# Fitting a nanobody to zeta toxin

A helix of this zeta toxin from Alphaproteobacteria carries a phenylalanine that the starting nanobody meets with both its CDR1 and CDR3 loops. Nobody has measured binding here: every structure and outcome is a computer prediction.

Target, possibly one domain of the protein: MAEAAFHLICGSTGAGKSTYAQALASDLGGLYFAIDRWMVTLFWQDSPQPIEFDWTMARIDRCEAMIFETAKQAVSIGVPAILDLGFTKSAHRQKFAKLAAEAQIPVVLHVLDVPVEERWARVEGRNANKGDTYAMEVDRSMFDFVETMWELPDAVEMNALNGLLVRA

Starting nanobody: QVQLQESGGGLVQAGGSLRLSCAASAAQSFYFHMGWYRQAPGKERAAAAAASSGGGTYAADSVKGRFTISRDNAKNTVYLQMNSLKPEDTAVYYCAAFVGAFGFLVYWGQGTQVTVSS

Here is the predicted structure of the unmutated complex.
Amino acid sequence: MAEAAFHLICGSTGAGKSTYAQALASDLGGLYFAIDRWMVTLFWQDSPQPIEFDWTMARIDRCEAMIFETAKQAVSIGVPAILDLGFTKSAHRQKFAKLAAEAQIPVVLHVLDVPVEERWARVEGRNANKGDTYAMEVDRSMFDFVETMWELPDAVEMNALNGLLVRA
Amino acid sequence: QVQLQESGGGLVQAGGSLRLSCAASAAQSFYFHMGWYRQAPGKERAAAAAASSGGGTYAADSVKGRFTISRDNAKNTVYLQMNSLKPEDTAVYYCAAFVGAFGFLVYWGQGTQVTVSS
């Protein structure tokens, strides 16, 4: 069994993070943590209508905190933790790297490298199969808008976080 | 509790400038983005410009070089500087906030009218 670590999953819209992360968890015998799944399962039926921003942010904060503590406990008993928390922004990845370092937990950063037009095609296909009750239909202009959120890890970050480029 | 308050719209002659602002009354998060959409009469709402708190920016091709987006993190405010305005820029401009935790959530402001006369 490989040394237990935090596996941070990142990539832009439509990169396939959830599919990759679940497969990775199965392959490693680890625990899969998806903040979207926690939010939906724990809070969806209690959500205000319309969904309020402060309500959402407070619950994201609670989920993230609990995911971190549970992931830390998992690694302490030799179980890898696969963290599917978005990690779109470098500051978010650095927060978890710092917390992991303080707990003496290794980090592996997985960067899903999928060409933009392929990611758009995947998003376009999901619009046709509406399964997400919170999501608006994502047209191309919204996809391009959200693409600016994506902060690709540079070489320094890849080296520091044991980065892996992943074709998904 | 989040209020997205737009201001700065109005009537301006072609070639003129306006500066829109949007203030959010809520805490920042790594899951949170702000930007501007616009809706011209008879058309669908479309993205105009966006800024990430980490510094990334987006501007639609139709406004590149004319519109500049900026952010004041201390005031939790996003600004859209609109220069060299054209009659086709006439629209209601909406502040938008995006959250990626229940999939993809969008929160809209009330909108501010921009009218560019020829």

Numbering runs sequentially along each chain, with no antibody scheme. That phenylalanine is the target's Phe53, and other helices present Phe145, Met149, Ile60 and Glu64. All changes are in the nanobody, and each candidate is built from and compared with the best design so far, called the reference.

1. Is p.His33Ala worth pursuing for predicted binding? This CDR1 histidine rests against the target's Met149. Result: no, it is predicted to bind worse. No reliable pose emerges, perhaps because alanine is too short to replace the ring.

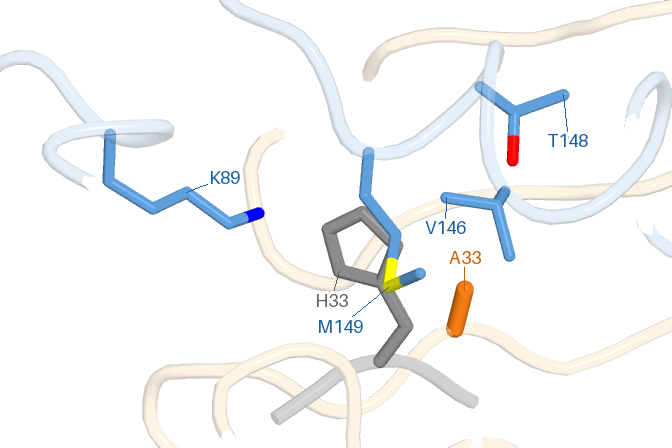
Close-up of p.His33Ala near target Val146, Thr148 and Met149, with the old side chain gray, the new one orange and target residues blue. Throughout, dashed lines are the polar contacts of just the one model drawn; some don't hold up in repeat predictions, and the text doesn't count them.

2. Is p.Ala26Ile with p.Phe30Val a help, a hindrance or neither? In CDR1, Ala26 touches the target's Phe53, while Phe30 lies against its Ala91, His92 and Lys95. Result: a predicted hindrance. The nanobody's placement becomes uncertain. Isoleucine may crowd its spot, or valine may cover too little of the helix; the pair cannot tell us which.

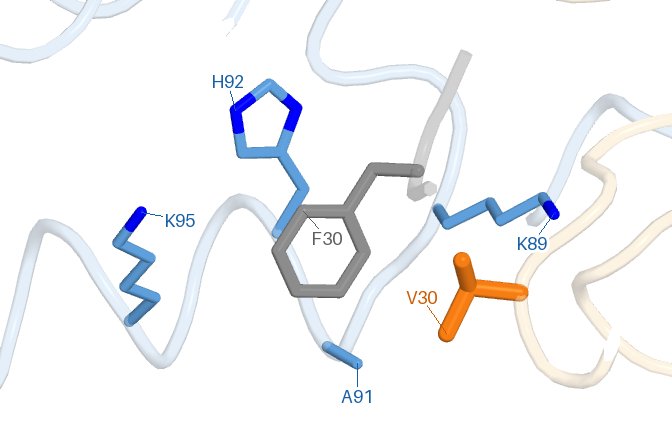
p.Phe30Val overlaid on the reference pose, near target Ala91, His92 and Lys95.

3. Is p.Gly100Asp with p.Val106Phe an upgrade over the reference? In CDR3, Gly100 has no consistent partner, and Val106 touches the target's Met136 and Met142. Result: yes, a predicted upgrade, and this becomes the reference. Asp100 also lacks a steady contact, while Phe106 meets the target's Met142, Phe145 and Val146. A larger ring plausibly suits that hydrophobic patch, though neither change is tested alone.

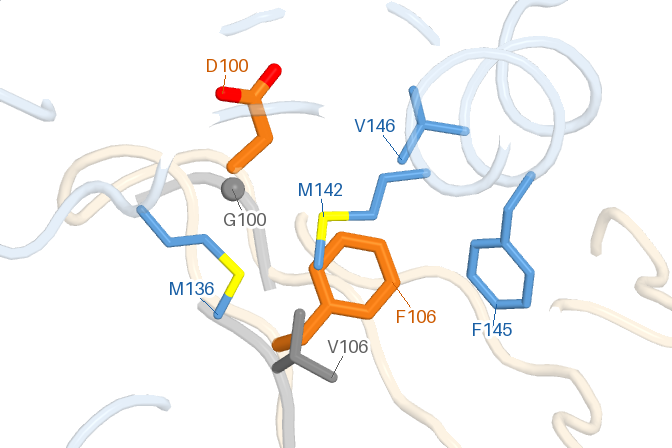
p.Val106Phe and p.Gly100Asp, with target Met136, Met142, Phe145 and Val146.

4. How would p.Ser52Thr with p.Phe102His affect the interaction? Ser52 in CDR2 hydrogen-bonds to the target's Glu151. Phe102 in CDR3 nestles among its Met39, Val40, Trp44, Ile51, Trp55 and Thr56. Result: they are predicted to weaken it greatly. No convincing complex forms. Polar histidine seems a poor match for such greasy surroundings, but threonine's extra methyl could also contribute.

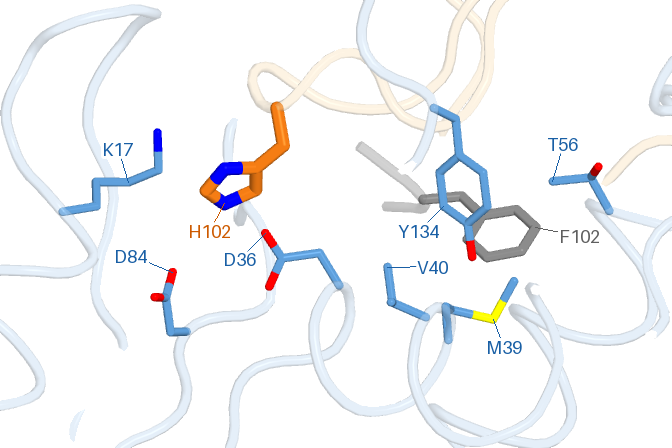
p.Phe102His overlaid on the reference pose, near target Asp36, Met39, Val40 and Thr56.

5. Does p.Val99Asn give better predicted affinity than the reference? This CDR3 valine sits against the target's Phe53 and Met57. Result: no, poorer predicted affinity. Asparagine finds no lasting partner, and the nanobody's Phe102 loses touch with target Val40 and Trp44. Although Asp100 gains a hydrogen bond to target Thr13, the polar amide appears to unsettle the loop's hydrophobic fit.

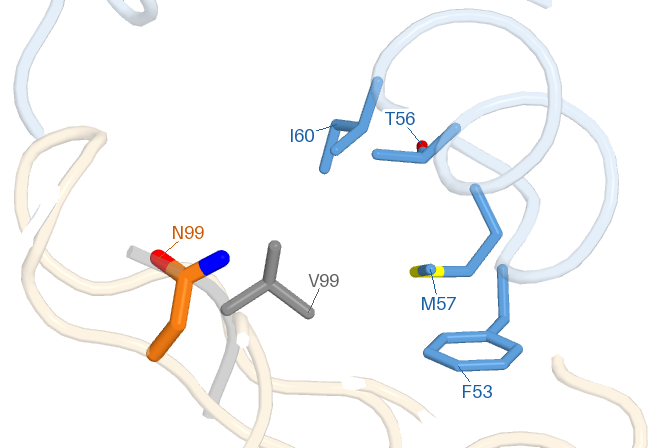
p.Val99Asn, with target Phe53, Thr56, Met57 and Ile60.

6. Is p.His33Ala worth pursuing on the current reference? Here His33 lies against the target's Phe145, Thr148 and Met149, hydrogen-bonding to Thr148 and the Phe145 backbone. Result: no, it is predicted to bind far worse. Alanine still touches Phe145 and Met149 but makes no hydrogen bonds, and the neighboring Phe32 loses its backbone bond to target Lys89. Histidine's value probably lies in combining a flat surface with polar nitrogens.

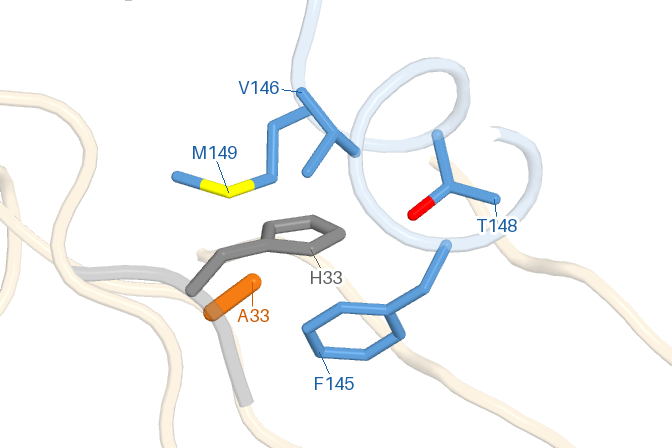
p.His33Ala, with target Phe145, Val146, Thr148 and Met149.

7. What is the verdict on p.Tyr31Ser with p.Phe102Tyr? Tyr31 in CDR1 contacts the target's Ile35, Ile60 and Leu85, and both touches and hydrogen-bonds to its Glu64 and His92. Phe102 occupies the hydrophobic cluster around target Trp44. Result: a major predicted hindrance. The pose is no longer dependable. Serine lacks tyrosine's reach, and a hydroxyl at 102 may be awkward to bury; either could be responsible.

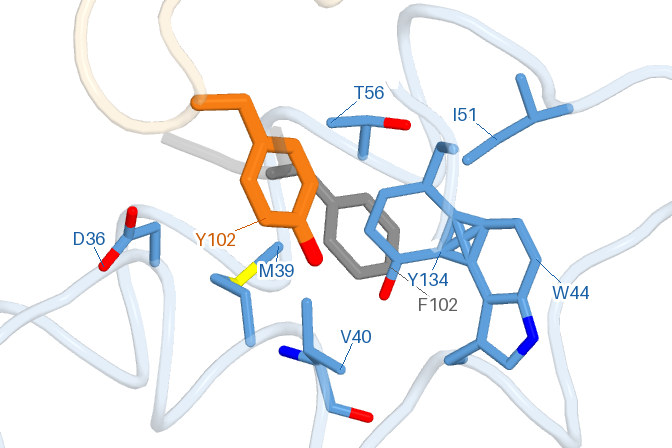
p.Phe102Tyr overlaid on the reference pose, near target Met39, Val40, Trp44 and Ile51.

8. Is p.Tyr31Glu with p.Ala50Thr an upgrade? Tyr31 bonds to the target's Glu64 and His92, and Ala50 in CDR2 touches its Phe145. Result: no, a steep predicted downgrade. No clear binding arrangement appears. Glutamate would bring negative charge toward Glu64, while threonine might crowd Phe145, and their effects cannot be separated.

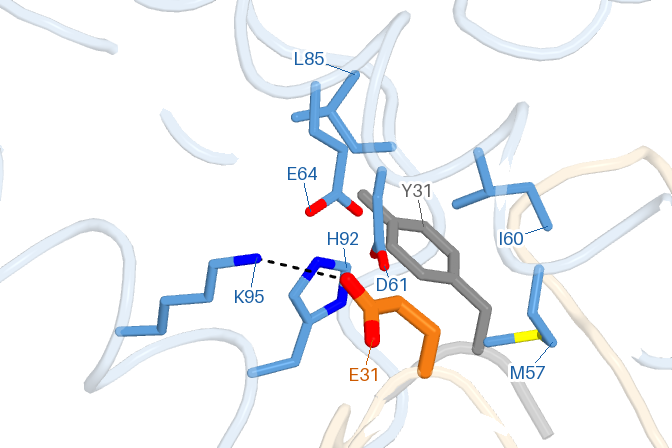
p.Tyr31Glu, with target Ile60, Glu64, Leu85 and His92.

9. How would p.His33Gly with p.Ala101Val alter the interaction? His33 holds the target's Phe145, Thr148 and Met149, and Ala101 in CDR3 touches its Ile60. Result: the pair is predicted to weaken it sharply. The complex has no trustworthy pose. Removing the histidine could be explanation enough, given the alanine candidates, so this says little about valine.

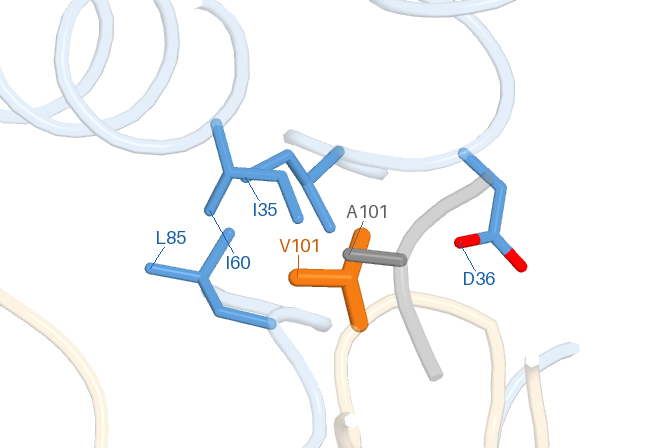
p.Ala101Val, with target Ile35, Asp36, Ile60 and Leu85.

10. Does p.Ser29Met improve predicted affinity? This CDR1 serine only grazes the target's Met57, Asp61 and Lys89. Result: no, predicted affinity is far poorer. The nanobody cannot be placed with confidence, and serine's faint contacts do not explain so large an effect.

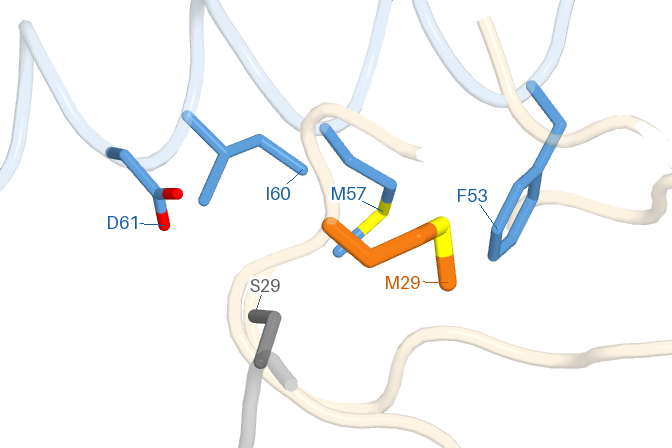
p.Ser29Met overlaid on the reference pose, near target Phe53, Met57, Ile60 and Asp61.

11. Is p.Ser29Gly worth pursuing? It removes the same side chain from the fringe of the target's Met57, Asp61 and Lys89. Result: no, it is predicted to bind much worse. Again the pose is uncertain. With both larger and smaller replacements faring badly, one inference is that serine helps shape CDR1.

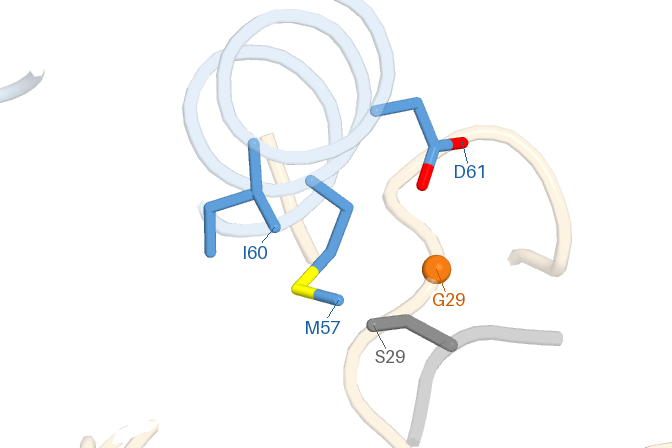
p.Ser29Gly overlaid on the reference pose, near target Met57, Ile60 and Asp61.

12. Is p.Tyr31Phe with p.Phe106Tyr a help, a hindrance or neither? Tyr31 hydrogen-bonds to the target's Glu64 and His92, while Phe106 covers its Met142, Phe145 and Val146. Result: a large predicted hindrance. No firm pose survives. One change removes a bonding hydroxyl and the other adds a hydroxyl at a nonpolar patch, so both are plausible causes.

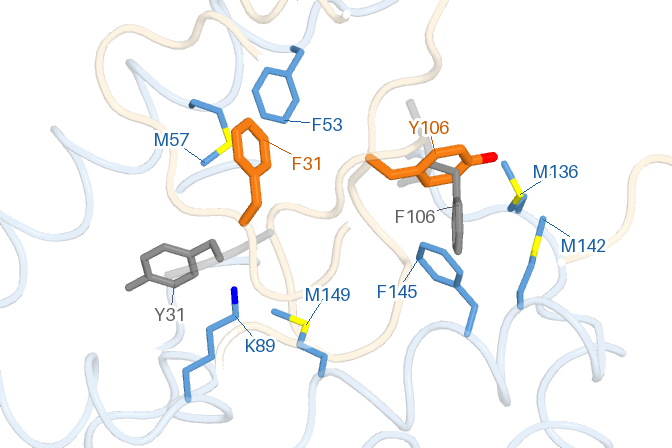
p.Phe106Tyr and p.Tyr31Phe overlaid on the reference pose, with target Met57, Lys89, Met142 and Phe145.

13. Is p.Gly35Glu with p.Leu105Gln an upgrade? Gly35, at the end of CDR1, brushes the target's Phe145, and Leu105 in CDR3 leans on its Tyr134. Result: no, a severe predicted downgrade. The docking becomes unreliable. A charged side chain may not fit beside Phe145, or glutamine may substitute poorly for leucine against an aromatic ring.

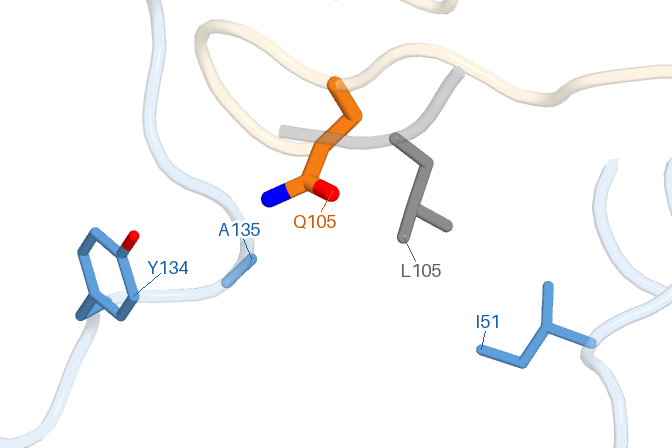
p.Leu105Gln, with target Ile51, Tyr134 and Ala135.

14. How would p.Phe104Gly affect the interaction? This CDR3 ring touches the target's Val138 and Val146. Result: it is predicted to strengthen it, and becomes the reference. Glycine merely skims target Met136, but the backbone of the nanobody's Phe102 gains a hydrogen bond to target Asp36. Framework Gln3 also bonds to the backbone of target Phe53 and Asp54. Less bulk and more flexibility may let the loop settle better.

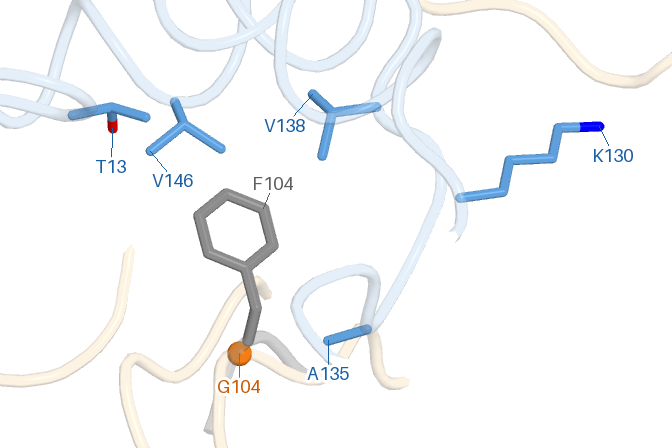
p.Phe104Gly, with target Ala135, Val138 and Val146.

15. Does p.Ser52Gly give better predicted affinity than the reference? This CDR2 serine hydrogen-bonds to the target's Glu151. Result: yes, predicted affinity improves, and the change is kept. Glycine makes only glancing contact with target Thr148. The nanobody's Tyr31 and Tyr107 gain hydrogen bonds to the backbone of target Leu85 and Ile51, respectively, while Gln3 loses its bonds. Local contacts do not explain the gain, which may reflect a shift in seating.

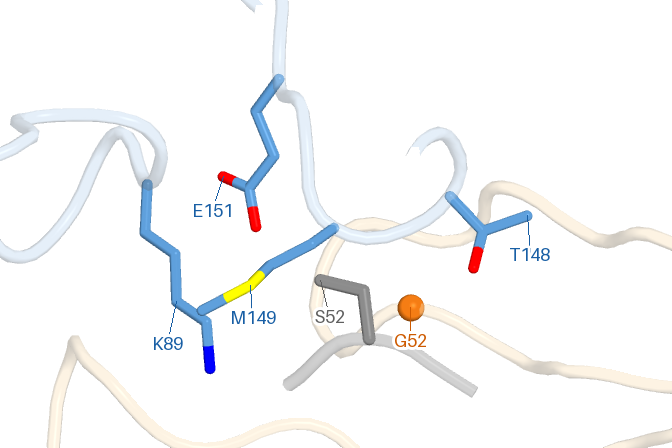
p.Ser52Gly, with target Lys89, Thr148, Met149 and Glu151.

16. Is p.Phe32Tyr with p.Ala101Val worth pursuing? Phe32 in CDR1 touches the target's Phe53 and bonds through its backbone to target Lys89. Ala101 now only just reaches the target's Asp36, Thr56 and Ile60. Result: yes, the pair is predicted to bind better and is kept. Tyr32 retains the old contacts and adds target Met57, Val101 meets target Met39 and Ile60, and the nanobody's Gln3 regains its bonds. Both larger side chains may fill spare room, though neither can be credited alone.

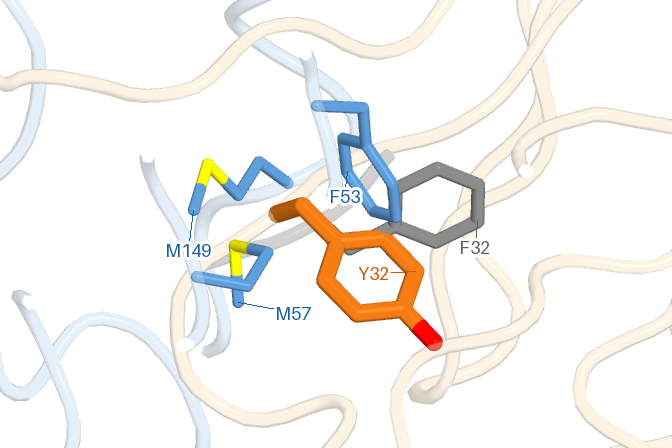
p.Phe32Tyr, with target Phe53, Met57 and Met149.

Candidate 16 is the best design overall, carrying p.Phe32Tyr, p.Ser52Gly, p.Gly100Asp, p.Ala101Val, p.Phe104Gly and p.Val106Phe. It is predicted to bind far better than the starting nanobody, with a confidently modelled interface.

Final nanobody: QVQLQESGGGLVQAGGSLRLSCAASAAQSFYYHMGWYRQAPGKERAAAAAAGSGGGTYAADSVKGRFTISRDNAKNTVYLQMNSLKPEDTAVYYCAAFVDVFGGLFYWGQGTQVTVSS

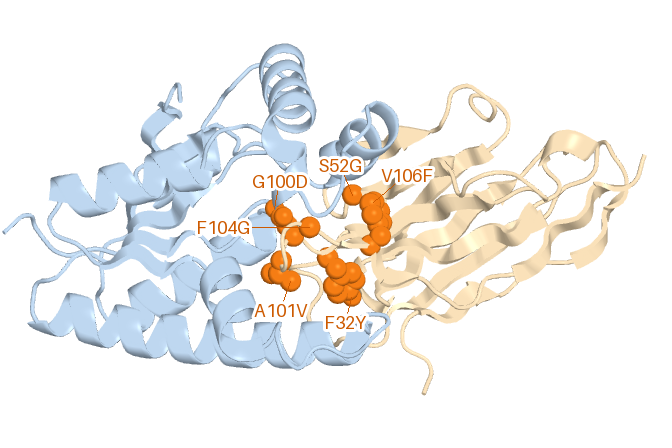
The final complex, with the target pale blue, the nanobody pale orange and side chains that differ from the start as orange spheres.

What does this target want? The predictions favor hydrophobic cover at several patches. The nanobody's Tyr32, Val99 and Tyr107 gather around target Phe53, Phe102 sits by target Met39 and Trp44, Val101 meets target Ile60, and Phe106 lies against target Met142 and Phe145. They also favor rings that can hydrogen-bond: His33 at target Thr148 and the Phe145 backbone, and Tyr31 at target Glu64 and His92. The evidence is most direct for His33 and Val99, since positions 31, 32, 101, 102 and 106 change only in pairs.

Elsewhere in the nanobody, the predictions favor glycine at 52 and 104 and keeping serine at 29. They argue against shrinking His33 or putting a polar side chain at 99 and, more tentatively, against replacing Tyr31 or adding polarity at 102 and 106.